# A minibinder on the surface of Polyphaga lysozyme

The binder covers a patch of Polyphaga lysozyme where an extended loop runs beside a helical surface, offering exposed backbone and several hydrophobic side chains. All structures and binding outcomes here come from a model, and none from measurement.

Target: MSCYPIVCFLFFCQVLAQERLQIVNLDAQCFRCLCYAATKCNLTLGCDGGYCGPYKISKIYWKDAGEVILPDDERERAGAYEDCAISYQCAQRVVLNYIAKYGRDCNDDGVTNCDDFTMINFNGGYQCKATLSRNEAGQSWLERYRLCNPETLL

Starting binder, 69 residues: QEKIYNLSNPEDLKEFKEWVRELAKEKGLEVTEFKVDGDRVLVYARYIEDEDGIEALMIFNHLPVKVKQ

Predicted structure:
């Protein structure tokens, strides 16, 4: 008998607890990979099909993120959403607010990091756990995300 | 190594903020805000060399806060 149950249990619990404390980062690398997954960070897309800009932000996503606007713009102005979402820096503030609101462990791996944020951006904050591989759009999103391969472990 | 911060304790809060600021600096970031939201701590930061650049976000998922040192 090479291991007492109590000692093995305590050691095993300590290892699991450490993984739950990883710092979750929405940093420049993660931001780059979130837009790469969405559109390959294409800054020339404008608005198409109810989505705008390099992060493929919908109006519902924008509203849920707190209706971020460009400096000196007005929230009630008809083009406020579109102009923010097509602006790289403004769109990133929208994404930051959305992830601050909904950021959680979407893939049930015990940590919340960029892997979860890409799931949130594809699925929405309420049903972020849905498998992206169910359709061609999700498979393509996941493929681009994996190619970008952001650093997610600290 | 693992350290636990009880953010209700002023000394722990000070040490936690100092630790986060050093971590952010290593990544080229300056912390701009600490926010407690339920059981999460949200730490907003911006890149030191880019005043108009993106903000960054670190999320600590549980209270009391456990960190690697």
């Amino acid at each position: 008998m090479s291991c007492y149950p109590i000692v093995c249990f305590l050691f095993f619990c300590q290892v699991l607890a450490q993984e739950r404390l990883q710092i979750v980062n929405l940093d420049a690398q993660c931001f780059r990979c979130l837009c790469y997954a969405a559109t390959k960070c294409n800054l020339t897309l404008g608005c198409d099909g109810g989505y705008c800009g390099p992060y493929k932000i919908s109006k519902i996503y924008w509203k849920d993120a707190g209706e971020v606007i460009l400096p000196d713009d007005e929230r009630e102005r008809a083009g406020a959403y579109e102009d923010c979402a097509i602006s790289y820096q403004c769109a990133q503030r929208v994404v930051l607010n959305y992830i601050a609101k909904y950021g959680r462990d979407c893939n049930d791996d015990g940590v919340t990091n960029c892997d979860d944020f890409t799931m949130i951006n594809f699925n929405g904050g309420y049903q972020c756990k849905a498998t992206l591989s169910r359709n061609e759009a999700g498979q393509s999103w996941l493929e681009r995300y994996r190619l970008c391969n952001p650093e997610t472990l600290l | 190594q693992e350290k636990i911060y009880n953010l209700s304790n002023p000394e722990d809060l000070k040490e936690f903020k100092e630790w986060v600021r050093e971590l952010a600096k290593e990544k080229g970031l300056e912390v701009t805000e600490f926010k407690v939201d339920g059981d999460r701590v949200l730490v907003y930061a911006r890149y030191i060399e880019d005043e108009d650049g993106i903000e960054a976000l670190m999320i600590f998922n549980h209270l009391p806060v456990k960190v690697k040192q």

The binder's strand 4 lies along that loop, with L57 pairing backbone to backbone with target L26 and resting against target I99 and A100. Strand 3 and helix 1 add contacts. Each round makes replacements in the incumbent, the best design so far, and is judged against it.

## The central strands and their flanks

Round 1. What do Y47F, M58F, F60I and V67N do together, across strands 3 to 5?

Result: A large predicted loss, with no reliable placement of the binder. Y47 hydrogen-bonds to the backbone of target A28, which phenylalanine's side chain cannot do, but any of the replacements could contribute.

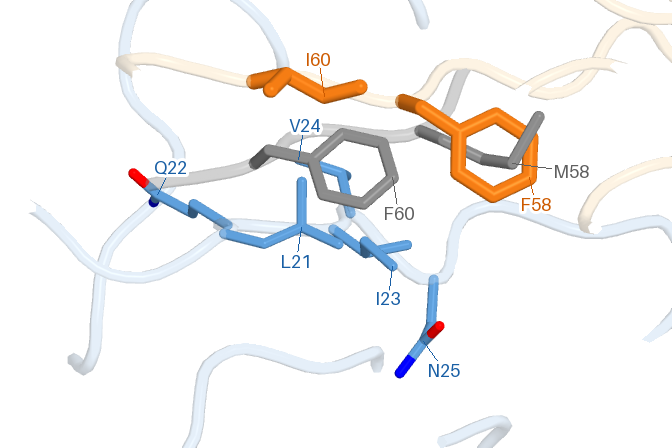
M58F and F60I near target L21 to N25, with old side chains in gray, new ones in orange and target residues in blue. Only one of the repeated predictions is pictured each time, with dashes for its possible hydrogen bonds; a bond that most other predictions lack is treated as absent in the text.

Round 2. How does the binder take R40V and Y47S in strand 3, with K66I and K68F in strand 5?

Result: The set is predicted to destabilize the complex greatly, leaving the pose uncertain. R40 donates hydrogen bonds to the backbone of target A100 and G103. Valine's side chain cannot, and serine probably falls short of Y47's reach.

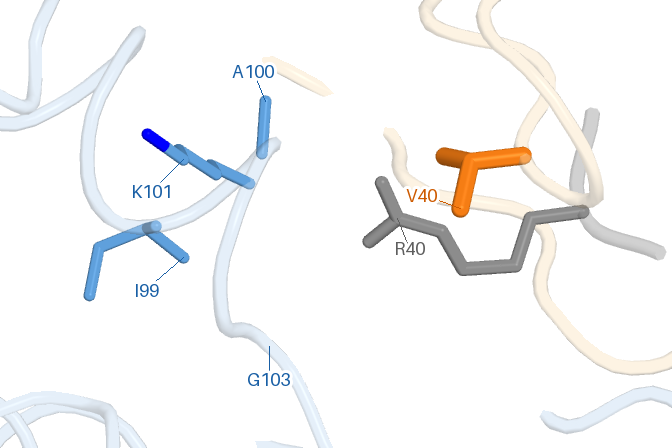
R40V beside target I99, A100, K101 and G103.

Round 3. What follows from L23K, E55L, M58Y and N61S?

Result: A predicted loss. Y58 adds contact with target V24, and S61 hydrogen-bonds to target T112. These may not offset the departure of binder residue 23 from target I23, or the removal of E55's salt bridge to target R93.

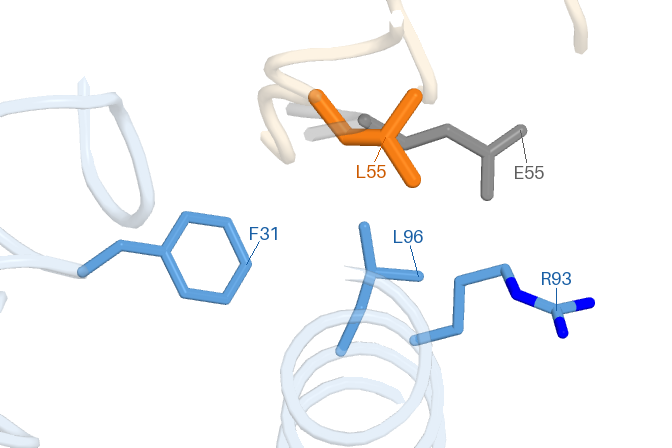
E55L with target F31, R93 and L96.

Round 4. And L23K with Y44K, M58N and N61R?

Result: These are predicted to be deleterious, and no dependable pose emerges. Binder L23 and M58 cover target I23, while Y44 covers target L96. Polar replacements plausibly suit those greasy surfaces poorly.

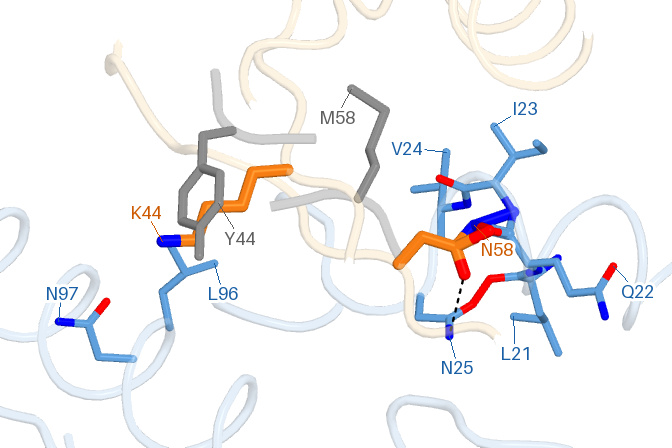
M58N and Y44K with target I23, V24 and L96.

Round 5. What happens with I54L, A56V, L57Y and F60A, in and beside strand 4?

Result: The predicted loss is large, and the binder's position is unresolved. Tyrosine may fit badly where L57 nestles among target L26, I99 and A100, though it is not tested alone.

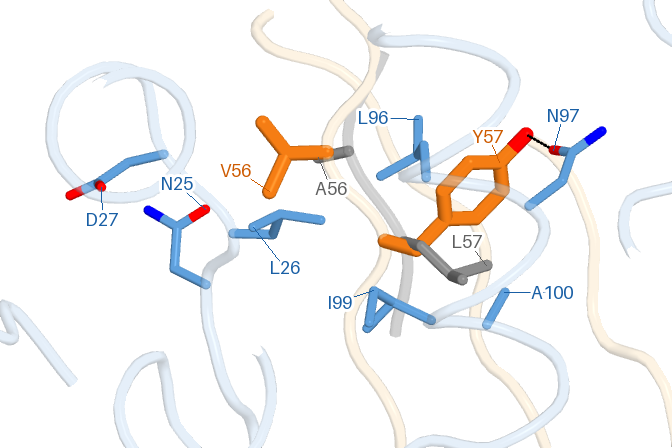
L57Y and A56V near target L26, D27, I99 and A100.

## The loops and the paired strand

Round 6. What does D52Q do in the loop before strand 4?

Result: It is predicted to stabilize the complex greatly, and becomes part of the incumbent. D52's backbone hydrogen bond to target Q89 fades to a glancing contact, while binder I59 gains packing against target N25. Removing a charge or relaxing the loop might help, but the local contacts do not explain the gain.

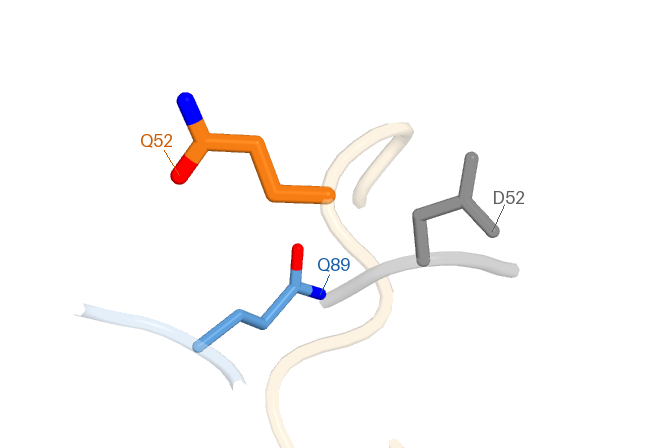
D52Q beside target Q89, with the old binder laid onto the new pose.

Round 7. How about L63K, in the loop after strand 4?

Result: The replacement is predicted to be deleterious. Neither side chain holds a steady contact with the target, and binder Q52 even gains a hydrogen bond to target Q89. The contacts leave this loss unexplained.

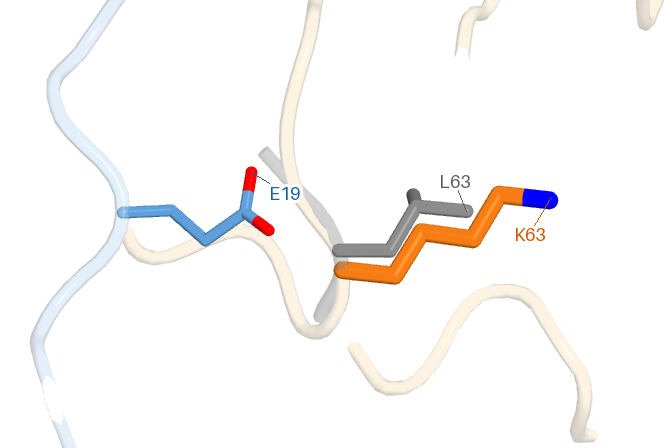
L63K near target E19, with the old binder laid onto the new pose.

Round 8. What does a hydroxyl do in strand 4, through A56S?

Result: It brings a large predicted loss. A56 grazes target V24, L26, D27 and L96; serine keeps only the light touches on L26 and D27. The pose shifts: binder I54 trades target A28 for F31, Q92 and R93, and binder Y44 leaves target L96. A polar group may be hard to accommodate beside the paired backbone.

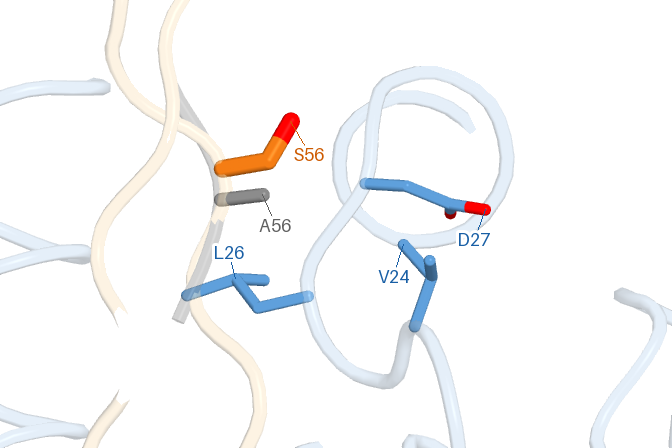
A56S with target V24, L26 and D27.

Round 9. How do K27T, Y47F, E55Q and K68Q fare?

Result: They are predicted to destabilize the complex greatly. F47 still lies against target A28 but loses the hydrogen bond. Q55 exchanges the salt bridge to target R93 for contact with L96, T27 loosens from target V24, and Q68 loses a faint touch on target Q22. The blame cannot be apportioned.

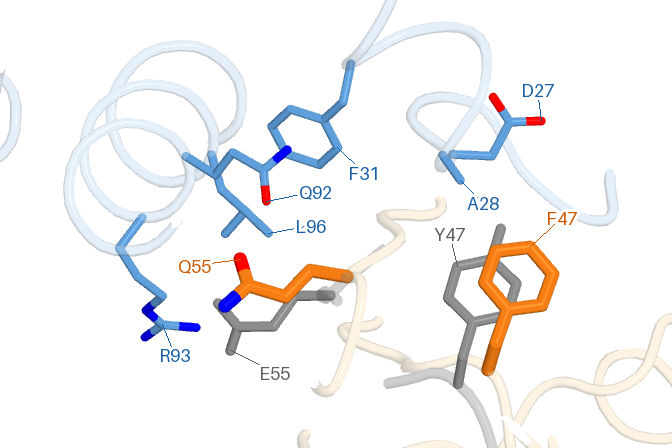
E55Q and Y47F near target A28, R93 and L96.

Round 10. What comes of Q1N, R40K, L42E and K68G?

Result: A large loss is predicted, without a trustworthy pose. Lysine keeps R40's charge but lacks its broad hydrogen-bonding group, and glutamate puts a charge where L42 meets target A100. Either could matter.

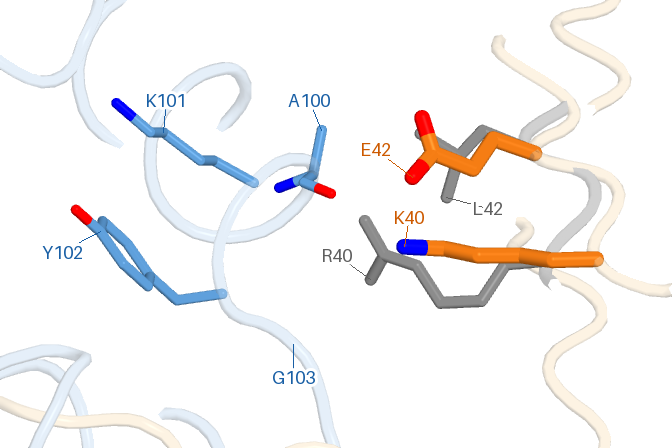
R40K and L42E near target A100 to G103, with the variant laid onto the earlier design's pose.

## Helix 1 and the sheet beside it

Round 11. What does L23Y do in helix 1?

Result: It is predicted to destabilize the complex. The incumbent's leucine rests on target Q22, whereas tyrosine meets target I23, as binder M58 now does too. The new contacts do not make the reason clear.

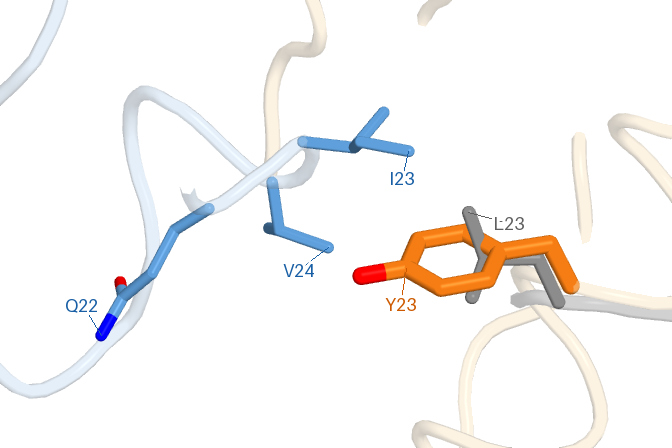
L23Y with target Q22, I23 and V24.

Round 12. And a tyrosine in the loop, Q52Y?

Result: A predicted loss. The backbone hydrogen bond to target Q89 returns, and binder I59 loses its packing against target N25. Aspartate shows the same pattern and also trails glutamine, suggesting that this loop influences how strand 4 sits.

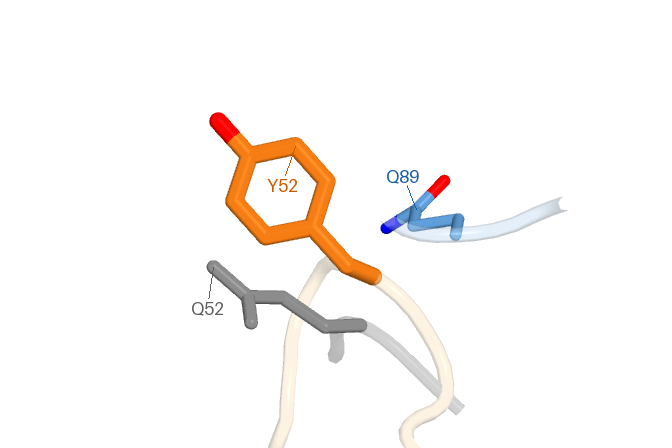
Q52Y beside target Q89.

Round 13. What is the effect of R40A, A56P, L57F and K68A?

Result: The combination is predicted to be strongly deleterious, and the model cannot settle on a pose. Alanine removes R40's hydrogen-bonding side chain, proline may distort strand 4, and phenylalanine may crowd L57's site by target L26.

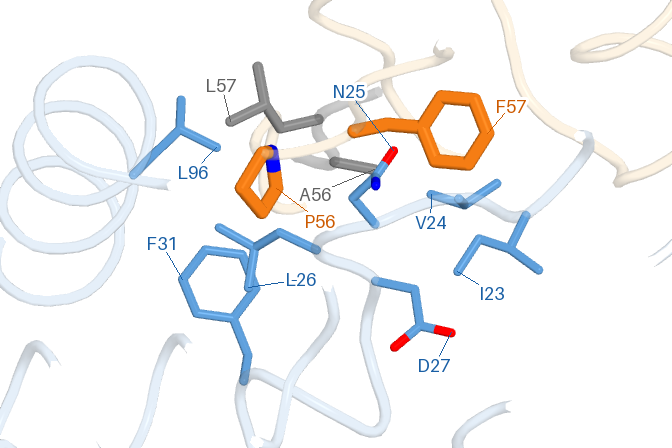
L57F and A56P near target N25, L26 and L96, with the variant laid onto the earlier design's pose.

Round 14. What about E55D, A56G, M58L and K66R?

Result: Together they give a large predicted loss, with the placement in doubt. Aspartate shortens the reach toward target R93, glycine may loosen the strand, and leucine reshapes the contact with target V24. Modest changes may add up.

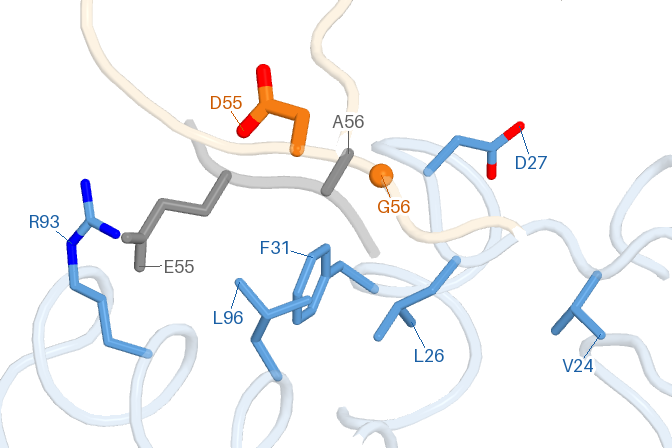
E55D and A56G near target V24, L26 and R93.

Round 15. How much does one carbon matter in strand 4, with I59V?

Result: The predicted loss is large. I59 makes a backbone hydrogen bond to target N25 and fits against N25 and F117; valine merely brushes target V24 and G103. The pose shifts, and binder L23, L29 and I54 lose contacts too. Isoleucine's extra reach appears to help seat the whole binder.

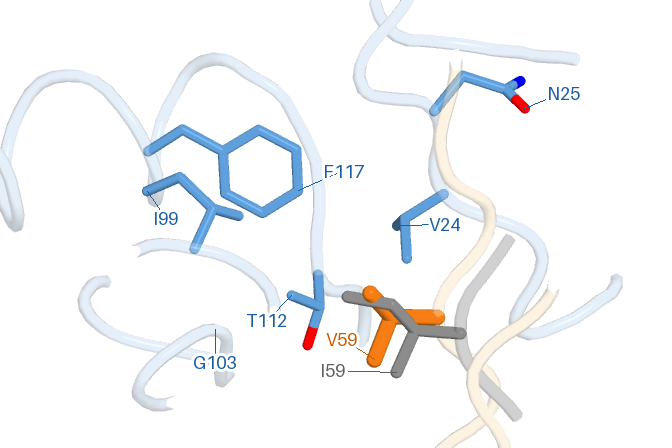
I59V with target V24, N25, G103 and F117.

Round 16. Where do L42Y, G53F, L57V and K66W lead?

Result: To a large predicted loss and no convincing pose. Valine may underfill L57's site, while tyrosine may crowd target A100. Every set that alters L57 fares badly, though none isolates it.

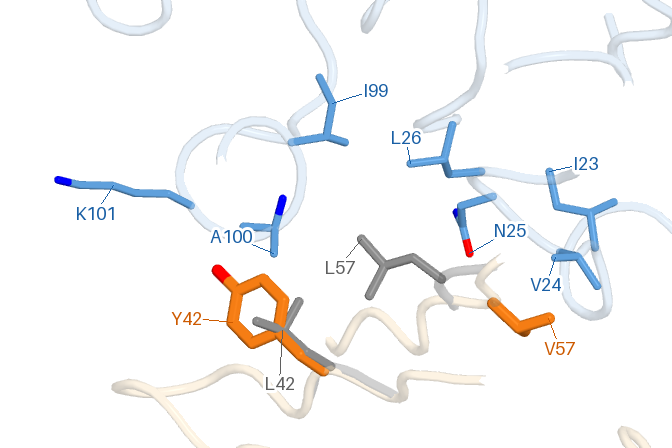
L57V and L42Y near target L26, I99 and A100, with the variant laid onto the earlier design's pose.

Round 17. What happens with F16Y and L23Y in helix 1, plus E55P and P64K in strands 4 and 5?

Result: They are predicted to be strongly beneficial, and all four join the incumbent. In a shifted pose, Y16 hydrogen-bonds to target Q22, Y23 spans target Q22 to V24, and K64 grazes target R20. P55 gives up the salt bridge to target R93 and sits against F31 and L96. Binder L57, I59 and F60 gain packing on target L96, I99 and Q22 respectively, although I59 loses its packing against N25. Broader burial plausibly helps, but the gain belongs to the set.

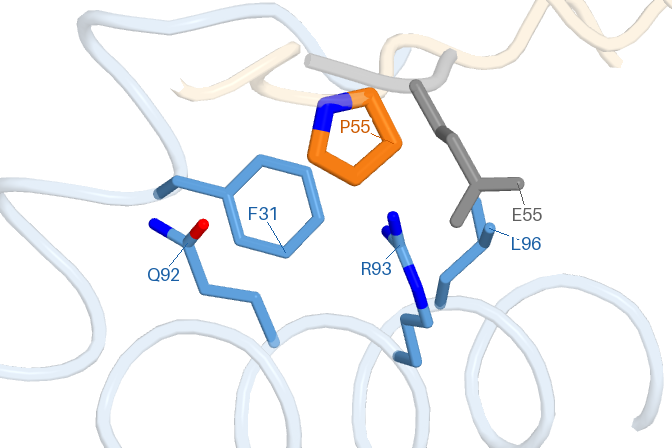
E55P with target F31, Q92, R93 and L96.

Round 18. What does the reversal Y23L do in this setting?

Result: It is predicted to destabilize the complex. Leucine keeps only target I23, and the pose shifts. Binder Y16, K27 and L42 lose their holds on target Q22, V24 and A100, while P55 and I59 pick up target Q92 and N25. Since tyrosine is disfavored in round 11, its value seems to depend on the accompanying replacements.

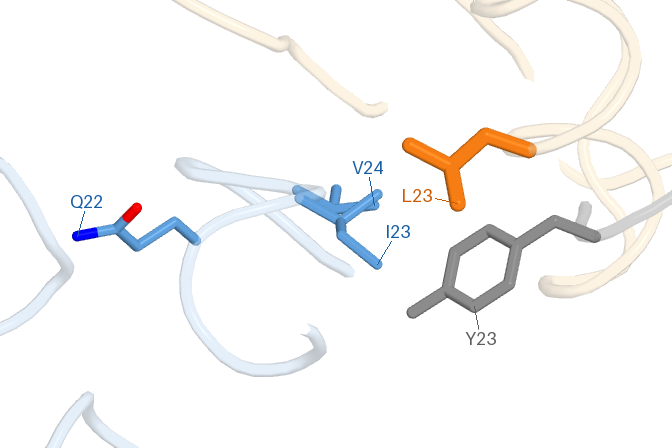
Y23L with target Q22, I23 and V24.

Round 19. How does R40Y fare alone in strand 3?

Result: A large predicted loss. Tyrosine only skims target R104, and the hydrogen bonds to target A100 and G103 vanish. Binder Y16, I59 and N61 also lose contacts with target Q22, I99 and G103. Arginine's grip on the backbone probably steadies the wider interface.

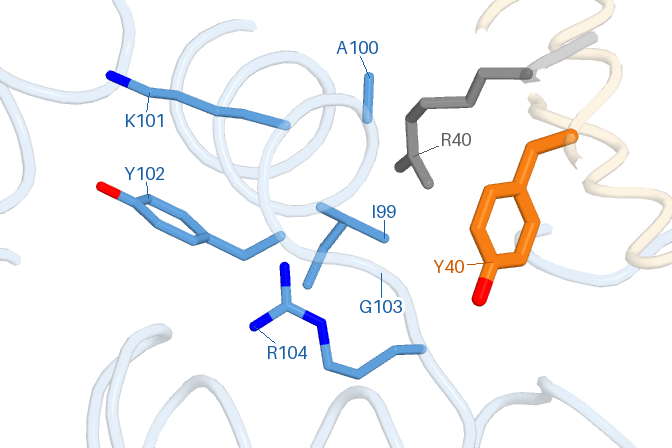
R40Y near target A100, G103 and R104.

## The whole interface

The best design comes from round 17 and carries F16Y, L23Y, D52Q, E55P and P64K. Its predicted gain over the start is large, and its interface is modelled with confidence.

Final binder: QEKIYNLSNPEDLKEYKEWVREYAKEKGLEVTEFKVDGDRVLVYARYIEDEQGIPALMIFNHLKVKVKQ

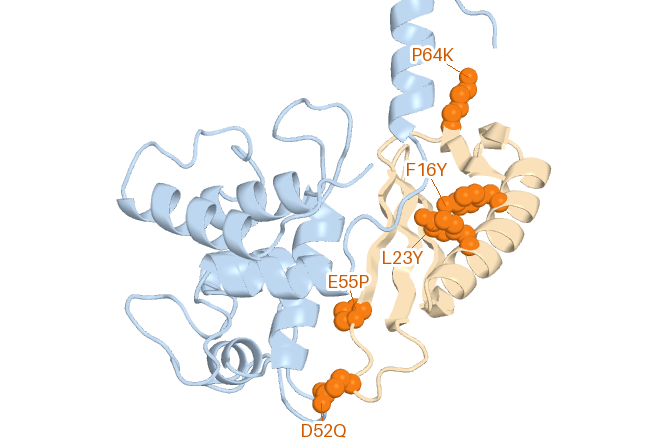
The final complex, target in pale blue and binder in pale orange, with side chains that differ from the start as orange spheres.

The predictions favor a strand paired with target N25 and L26, carrying a small nonpolar A56 and aliphatic L57 and I59 that cover target L26, L96, I99, A100 and F117. They favor arginine at binder position 40 for the backbone of target A100 and G103, and glutamine at 52. Binder L42, Y44 and Y47 supply further packing and a hydrogen bond, though the evidence for them, as for L57, comes from grouped replacements.

Tyrosine at binder position 23 is favored over target Q22 to V24 when Y16, P55 and K64 accompany it. In that combination, proline's nonpolar contact with target F31 and L96 takes the place of a salt bridge.

The predictions argue against shortening I59, adding a hydroxyl at 56, replacing R40 or putting lysine at 63, and less directly against charged side chains over the target's hydrophobic patches.